The starting design was an antibody Fv set against a quinohemoprotein amine dehydrogenase alpha subunit domain-containing protein. All structures and outcomes here reflect how a structure prediction model saw the interface, and none was measured in a laboratory.

Target: MFDRIDYLRVLPEHGMARLGGDPGPHPKGYQQFEAVAYHNGPDKTPGTADDIELGAVPVQWAIEEHIATLNDDDVRFVGSIDQKGFFTPNIEGPNPERRGNGNNYGDVNVVATYSGQGAERPVQARSRLIVTIPLYVIWQQQEVLPQR

Starting design: VH: DVQLQESGPSLVKPSQTLSLTCSVTGDSITSGFLSWIRKFPGNRLEYMGYVLSPDIPGYNPSLKSRISITRDTSKNQYYLDLNSVTTEDTATYYCANIILDYWGQGTLVTVSA VL: DIVLTQSPATLSVTPGNSVSLSCRASQSVSSYLHWYQQKSHESPRLLIKYATILESGIPSRFRGRGRGTRFRLSINSVETEDFGMYFCQQGKIFPLTFGGGTKLEIK

Predicted structure:
């Protein structure tokens, strides 16, 4: 149902991925994202009781630096998201292209942009994605990241 | 570059909660991930735990029932709370980034009656 | 927990000579072993990461070797600034653990 799309939510709101893959001993931990569209209802206020969930919608996916951090280059190194919302983290280990041979860990925003039917102008939403080294994800003993 | 600074009381009584703050300044590349480590008398180092941005902690199982690591994003500060301390918790406490390549100067905490 | 055993506990050396420090893990840590130096009244300083990779700013006289369970840190032509404690640390299995240290002191 696409009468009017007022806002999106990107789920999970707090994503996590794990560096990994060859040549290291740990597999990658991936994260799938979904964009869900909403109609504000009569009061036109996001997040109120009269909001209507319209369902998952196709969007353009991107990653960007987290707004609270300056001089970050996490976007260059953590991995990539495809246009179906599937995030693939980078390999784990020291990266000669990163300052000080830094590992590919970091945090980014995952951005969904909708420009289709029911939107007078592009609508965006964000989720926070942590891309960590294998040690910490394995210790938590979870394949699915907690939502906060 | 990142700079880390521990602060808090140097003396804590047994059974109380030890509370420390780590203040992070400079390059923010590592500020979303922080660890706490302590060094006992006799040069034994123990990794205590971490917090990942935004607020996902992980704790050494030896401390899990007593430890809390949190952060305040508005102040770029990280906190260690260790409950029910004994004299065996006397140590120098360090904060460090998650890959342990940047460390604070350390703060000595003595637990004594 | 993975136990890291460092030997010797104390190593006395005349400046200019070369030394080698040992770290043994109770089970394989692959290449996930790191070396730190700590001088009196200072914080630990990372020297070698992932067993063999020299941290930026560390003199080339430091060299790491090993994989699996057996690791060594070598210092060619020890300088007076090198005296202090040396710790190995494994990063493969949580919780992270440290060796008991080797004290490098002047002979």
């Amino acid at each position: 149902m696409f009468d009017r799309i007022d806002y999106l939510r990107v789920l999970p709101e707090h994503g996590m991925a794990r560096l990994g893959g060859d040549p290291g001993p740990h597999p990658k931990g991936y994260q799938q994202f979904e964009a869900v569209a909403y109609h504000n209802g009569p009061d036109k206020t996001p997040g109120t009781a009269d909001d209507i969930e319209l369902g998952a919608v196709p969007v353009q996916w991107a990653i960007e630096e987290h707004i609270a951090t300056l001089n970050d280059d996490d976007v260059r190194f953590v991995g990539s998201i495809d246009q179906k919302g599937f995030f693939t983290p980078n390999i784990e280990g020291p990266n000669p292209e990163r300052r000080g041979n830094g590992n590919n860990y970091g945090d980014v925003n995952v951005v969904a942009t909708y420009s289709g039917q029911g939107a007078e102008r592009p609508v965006q939403a964000r989720s926070r994605l942590i891309v960590t080294i294998p040690l910490y994800v394995i210790w938590q003993q979870q394949e699915v990241l907690p939502q906060r | 570059d990142v700079q880390l600074q521990e602060s808090g009381p140097s003396l804590v009584k047994p059974s109380q909660t030890l509370s420390l703050t780590c203040s992070v300044t400079g390059d923010s590349i590592t500020s979303g991930f922080l660890s706490w480590i302590r060094k006992f008398p006799g040069n034994r180092l123990e990794y205590m735990g971490y917090v990942l941005s935004p607020d996902i902690p992980g704790y050494n199982p030896s401390l899990k029932s007593r430890i809390s690591i949190t952060r305040d994003t508005s102040k770029n500060q990280y906190y260690l709370d260790l409950n029910s301390v004994t004299t065996e918790d006397t140590a120098t406490y360090y904060c460090a980034n998650i890959i342990l390549d940047y460390w604070g100067q350390g703060t000595l905490v003595t637990v004594s009656a | 927990d993975i136990v890291l055993t460092q030997s010797p506990a104390t190593l006395s050396v005349t400046p200019g000579n070369s030394v080698s420090l040992s770290c043994r893990a109770s089970q394989s840590v692959s290449s996930y072993l790191h070396w730190y130096q700590q001088k009196s009244h200072e914080s630990p300083r990372l020297l070698i990461k992932y067993a063999t990779i020299l941290e930026s700013g560390i003199p080339s006289r430091f060299r790491g070797r090993g994989r699996g369970t057996r690791f060594r840190l070598s210092i060619n032509s020890v300088e007076t600034e090198d005296f202090g404690m040396y710790f190995c640390q494994q990063g493969k299995i949580f919780p992270l653990t440290f060796g008991g240290g080797t004290k490098l002191e002047i002979k």

With residues numbered sequentially along each chain, heavy-chain Tyr50 and Ile98 lay against target Tyr136 and hydrogen-bonded to it through main-chain atoms. Heavy-chain Phe33 covered target Tyr105 and Ile130, while heavy-chain Asp27 formed a salt bridge with target Arg99. Light-chain Tyr32 and Tyr50 met the target loops around Glu92.

## Variant 1: light-chain CDR-L2

Light-chain Y50T was predicted to be severely damaging. Tyr50 had hydrogen-bonded to target Glu92 and Asn103 and rested on target Pro94, whereas the variant could not be placed reliably. Threonine keeps a hydroxyl, but probably lacks the reach for those partners and offers no ring to cover the proline.

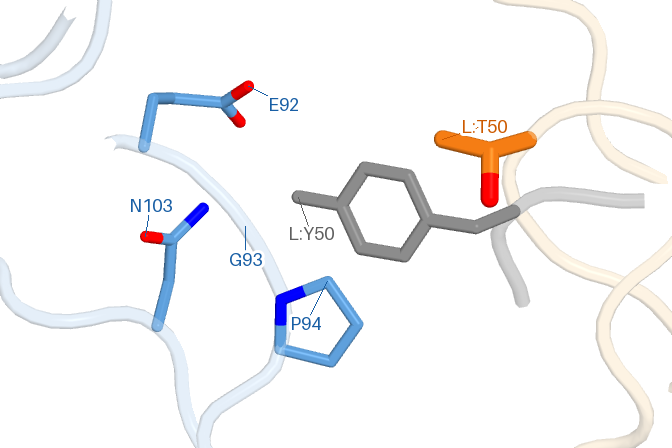
Light-chain Y50T is shown near target Glu92, Pro94 and Asn103, with the old side chain gray, the new one orange and target residues blue. Each close-up shows one of several predicted models, with close polar atoms joined by dashes; some don't hold up in repeat predictions, and the text doesn't count them.

## Variant 2: both chains

Heavy-chain I29L/I99Q with light-chain Y50N/F94R underperformed badly in silico, leaving the binding geometry uncertain. Heavy-chain Ile99 had leaned on target Tyr105, while Ile29 and light-chain Phe94 had only grazed the target. Losing light-chain Tyr50 again may have been enough, although the other changes could have contributed.

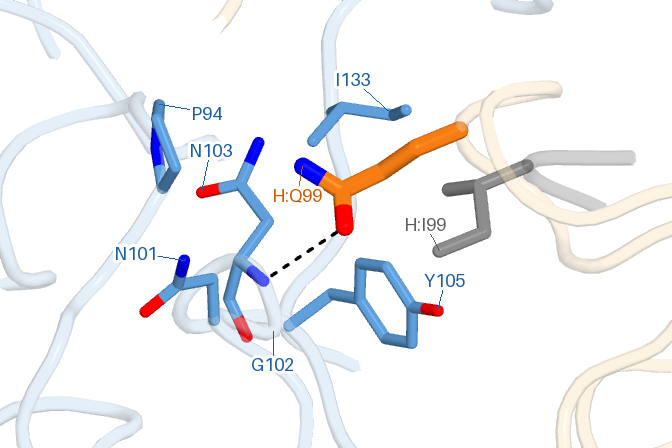
Heavy-chain I99Q is shown with target Asn103, Tyr105 and Ile133.

## Variant 3: both chains

Combining heavy-chain Y50F/L52N/N97R with light-chain G91D was predicted to be highly damaging, and no dependable arrangement emerged. Phenylalanine lacks the hydroxyl with which heavy-chain Tyr50 presumably bonded to the backbone of target Tyr136. The other changes put polar or charged groups beside largely hydrophobic target residues, including Ile130, Tyr105 and Leu135, so no single cause stood out.

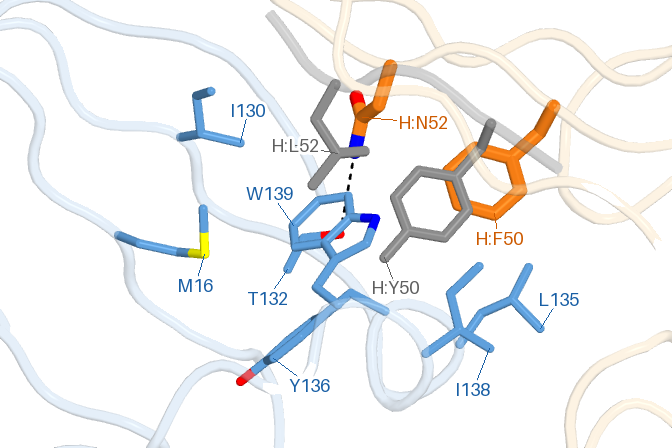
Heavy-chain Y50F/L52N is shown with target Met16, Ile130, Thr132 and Tyr136.

## Variant 4: heavy-chain CDR-H1

Heavy-chain S35Q underperformed the working design in silico. Ser35 had just brushed target Tyr136, and the glutamine variant had no clear placement. The longer side chain may have crowded the space that this tyrosine occupied.

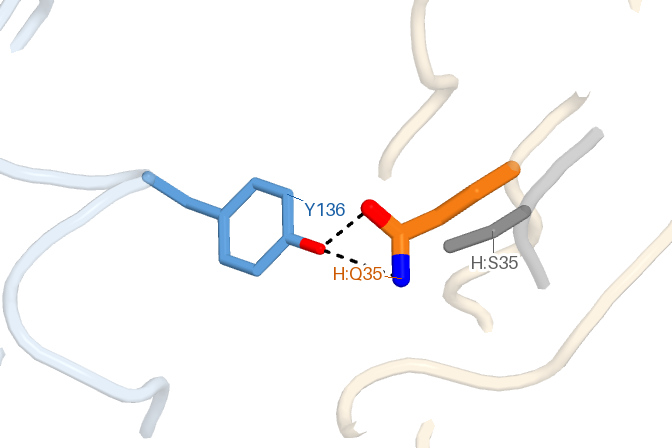
Heavy-chain S35Q is shown beside target Tyr136.

## Variant 5: both chains

Heavy-chain D55Q/I56V plus light-chain Y50M/K92S fell far behind in silico, with no trustworthy model of the complex. Of the replaced residues, only light-chain Tyr50 had made substantial contact. Methionine could not reproduce its hydrogen bonds to target Glu92 and Asn103, a likely but unisolated cause.

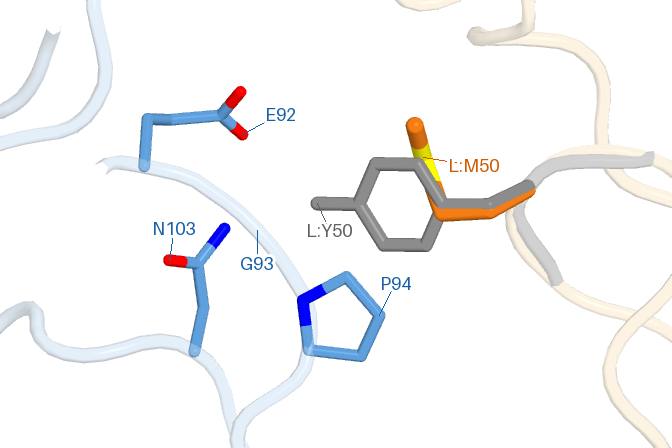
Light-chain Y50M, laid onto the earlier design's pose, is shown with target Glu92, Pro94 and Asn103.

## Variant 6: heavy-chain CDR-H1 and CDR-H2

For heavy-chain I29L/S31N/F33Y/G58T, the prediction was strongly damaging, and the binder's position was unresolved. Phe33 had sat against target Tyr105 and Ile130, while the other residues made little or no contact. An added hydroxyl might fit poorly on that hydrophobic patch, but the changes were not tested separately.

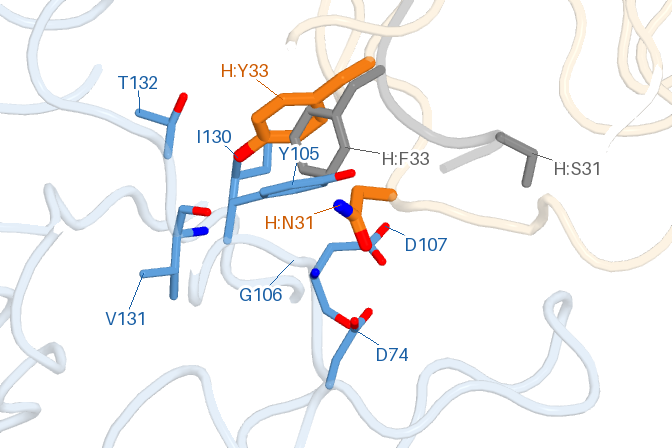
Heavy-chain S31N/F33Y, laid onto the earlier design's pose, is shown with target Asp74, Tyr105 and Ile130.

## Variant 7: light-chain CDR-L3

Light-chain K92L was predicted to be tolerated, performing about as well as the working design. Lys92 had skimmed target Leu135, and leucine added faint contact with target Pro25 and His26. Meanwhile, light-chain Tyr32 lost its packing with His26, and target Arg128 lost both its hydrogen bond to heavy-chain Ser53 and its unfavorable closeness to heavy-chain Arg71. These shifts may have cancelled out, and the change was not kept.

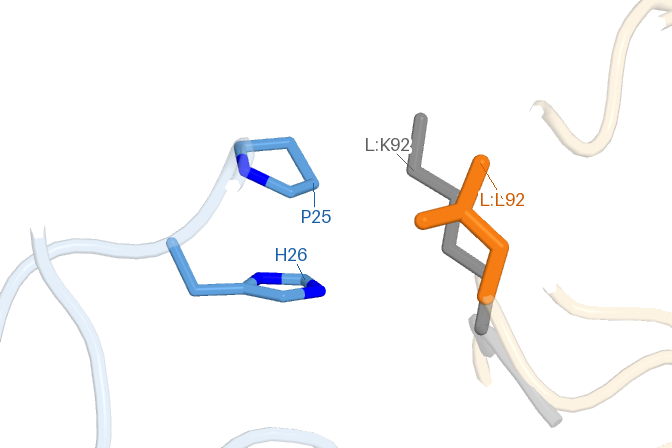
Light-chain K92L is shown near target Pro25 and His26.

## Variant 8: heavy-chain CDR-H2

Heavy-chain G58L was predicted to be damaging. Gly58 had made no consistent contact, and leucine reached target Ile138. However, heavy-chain Phe33 came away from target Tyr105, and heavy-chain Pro54 from target Ile130. The new hydrophobic contact apparently cost more elsewhere than it supplied.

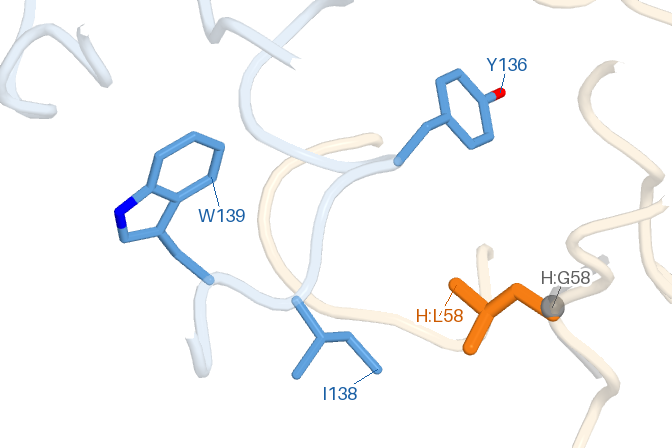
Heavy-chain G58L is shown with target Tyr136, Ile138 and Trp139.

## Variant 9: heavy chain

Heavy-chain S28P/T30N/S53Q/Y59R underperformed by a wide margin in silico and gave no credible docking. Ser53 had hydrogen-bonded to target Asp107 and Arg128, and Ser28 had touched target Thr69. Glutamine may have been too long for the former site, or proline may have distorted CDR-H1.

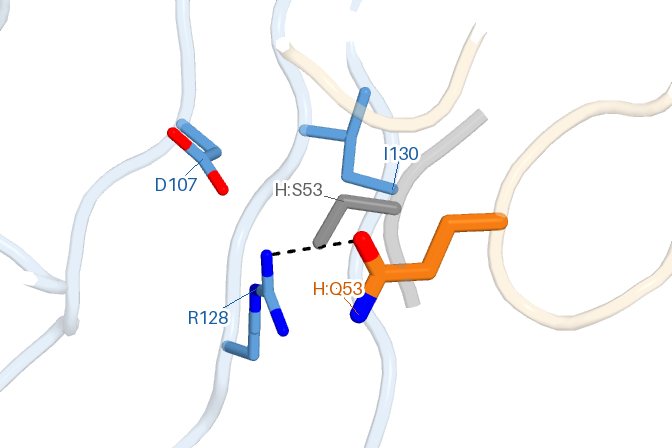
Heavy-chain S53Q is shown with target Asp107, Arg128 and Ile130.

## Variant 10: both chains

Together, heavy-chain Y50N and light-chain F94W/L96D were predicted to be very damaging, leaving the orientation in doubt. Heavy-chain Tyr50 had held target Tyr136, while light-chain Leu96 and, more weakly, Phe94 had met target Leu135. Removing a ring and placing a charge against this hydrophobic pair were both plausible liabilities.

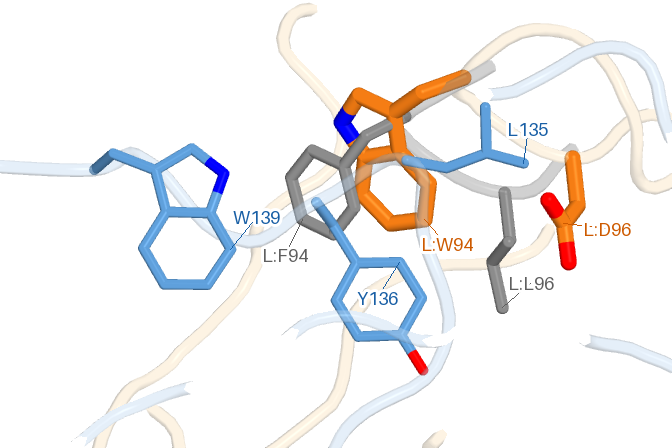
Light-chain F94W/L96D is shown with target Leu135, Tyr136 and Trp139.

## Variant 11: both chains

Heavy-chain D55E/I98F/D101E with light-chain K92Y outperformed the starting design in silico and became the working design. Heavy-chain Phe98 retained the backbone hydrogen bond and packing with target Tyr136 and also reached target Tyr105 and Ile133. Heavy-chain Glu101 newly grazed the target loop from Gly100 to Gly102, while Glu55 stayed out of steady contact. Light-chain Tyr92 took over from Tyr32 against target His26. Broader coverage may explain the gain, but no individual change could be credited.

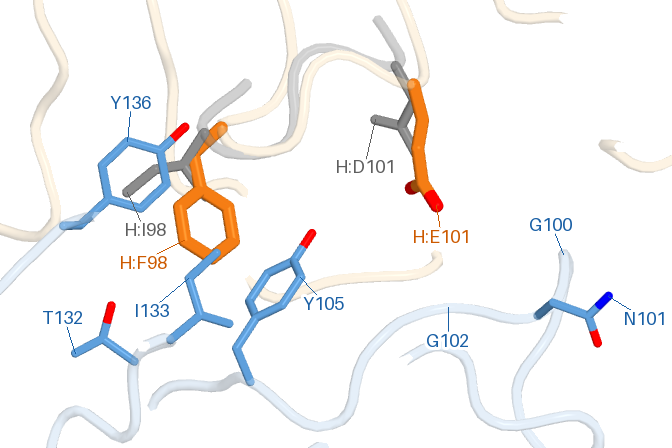
Heavy-chain I98F/D101E is shown with target Gly100 to Gly102, Tyr105, Ile133 and Tyr136.

## Variant 12: both chains

Heavy-chain L52F/S53A/E101L and light-chain G91N together underperformed sharply in silico, without a convincing placement. In the working design, heavy-chain Leu52 rested on target Ile130, and the other replaced residues made only glancing contacts. Extra bulk at heavy-chain 52 or light-chain 91 may have caused crowding, though the contacts did not settle this.

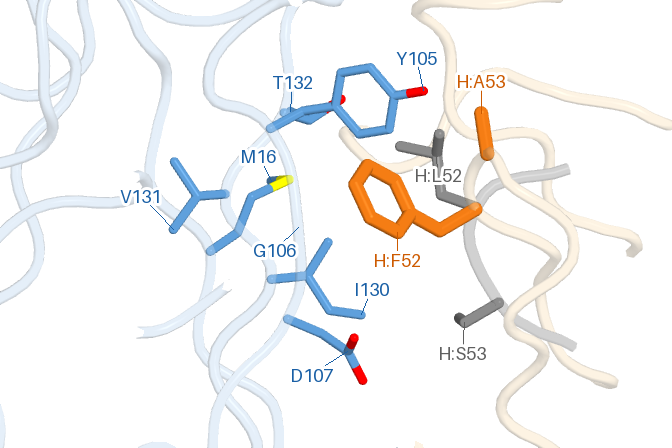
Heavy-chain L52F/S53A is shown with target Met16, Asp107 and Ile130.

## Variant 13: both chains

Heavy-chain I29V/I99E with light-chain L96Q was predicted to be advantageous, and all three changes were carried forward. Light-chain Gln96 kept leucine's contact with target Leu135 and hydrogen-bonded to target Tyr136, suggesting that a neutral amide suited this site. Heavy-chain Glu99 extended from target Tyr105 to Asn103 and Ile133, despite approaching the like-charged target Glu92. Heavy-chain Val29 brushed target Arg99, and light-chain Lys49 gained contact with target Asn101. The benefit belonged to the combination.

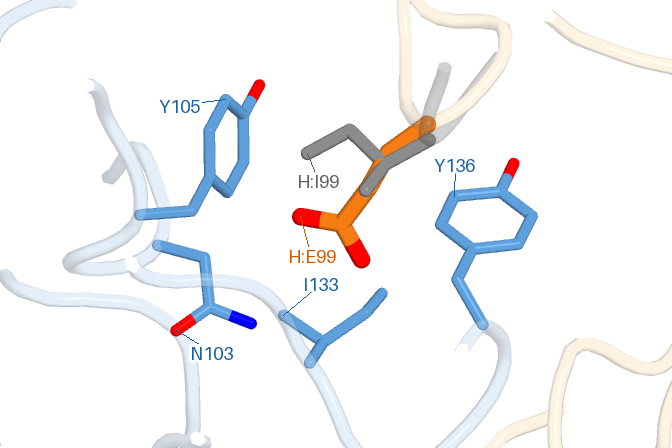
Heavy-chain I99E is shown with target Asn103, Tyr105, Ile133 and Tyr136.

## Variant 14: heavy-chain CDR-H3

Heavy-chain F98I, a return to the original residue, outperformed the working design in silico and was kept. Isoleucine preserved the contacts with target Tyr105, Ile133 and Tyr136, including the backbone hydrogen bond. In addition, heavy-chain Asn97 now hydrogen-bonded to Tyr105, and heavy-chain Phe33 met target Asp107. The smaller side chain perhaps let its neighbors settle closer, which also suggested that phenylalanine need not have driven the earlier gain.

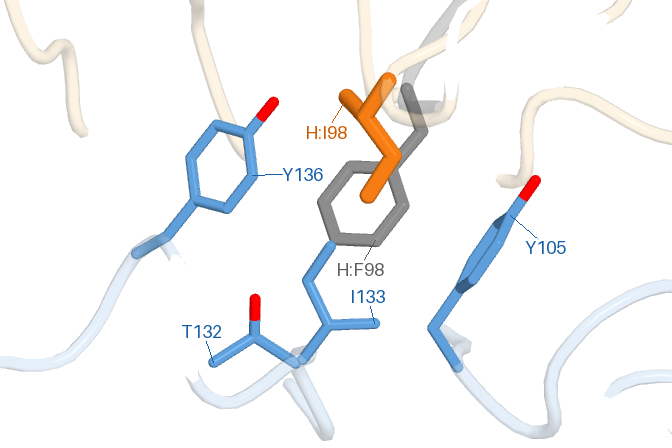
Heavy-chain F98I is shown with target Tyr105, Ile133 and Tyr136.

## Variant 15: light-chain CDR-L3

Light-chain F94Y was predicted to be tolerated, with essentially no change in standing, and was not adopted. Tyrosine sat more firmly on target Leu135 than phenylalanine had, and heavy-chain Tyr47 gained packing against target Tyr136. The contacts did not explain why this brought no benefit.

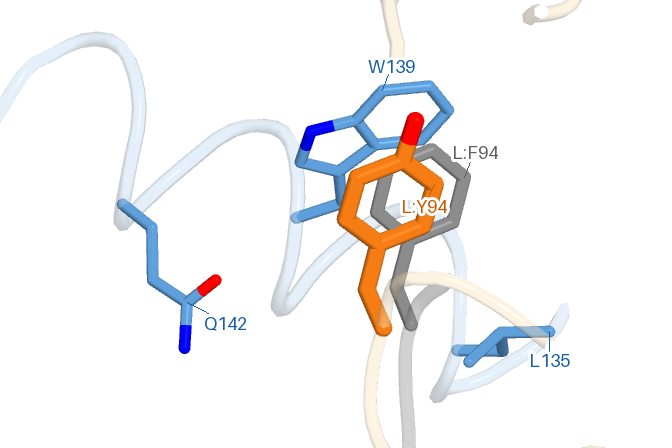
Light-chain F94Y is shown with target Leu135, Trp139 and Gln142.

## The resulting design

Variant 14 was the best overall, far outperforming the start in silico with a confidently modelled interface. It carried heavy-chain I29V/D55E/I99E/D101E and light-chain K92Y/L96Q.

Final design: VH: DVQLQESGPSLVKPSQTLSLTCSVTGDSVTSGFLSWIRKFPGNRLEYMGYVLSPEIPGYNPSLKSRISITRDTSKNQYYLDLNSVTTEDTATYYCANIELEYWGQGTLVTVSA VL: DIVLTQSPATLSVTPGNSVSLSCRASQSVSSYLHWYQQKSHESPRLLIKYATILESGIPSRFRGRGRGTRFRLSINSVETEDFGMYFCQQGYIFPQTFGGGTKLEIK

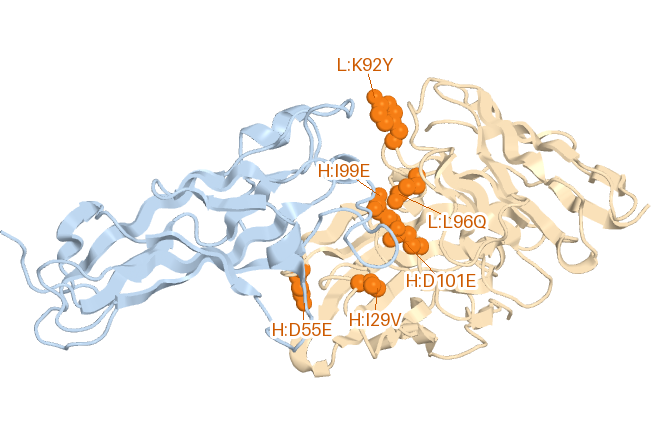
The whole final complex is shown with the target pale blue, the binder pale orange and side chains that differ from the start as orange spheres.

## What this target wants

The predictions favored tyrosine at light-chain 50, bridging target Glu92 and Asn103 while covering Pro94. Around target Tyr105, Ile133 and Tyr136, they preferred isoleucine to phenylalanine at heavy-chain 98. Heavy-chain Tyr50, Phe33 and Ser53 supplied further aromatic packing and short-range hydrogen bonds, although replacements there fared poorly only as parts of combinations.

Also favored, again in combinations, were a ring at light-chain 92 beside target Pro25 and His26, a neutral amide at light-chain 96 for target Tyr136, and a long polar side chain, glutamate, at heavy-chain 99 reaching target Asn103.

The predictions argued against removing the tyrosine at light-chain 50 or adding bulk at heavy-chain 35 and 58. A new contact was not enough by itself, and the favored designs widened their coverage while keeping their hold on target Tyr105, Tyr136 and the Glu92 loop.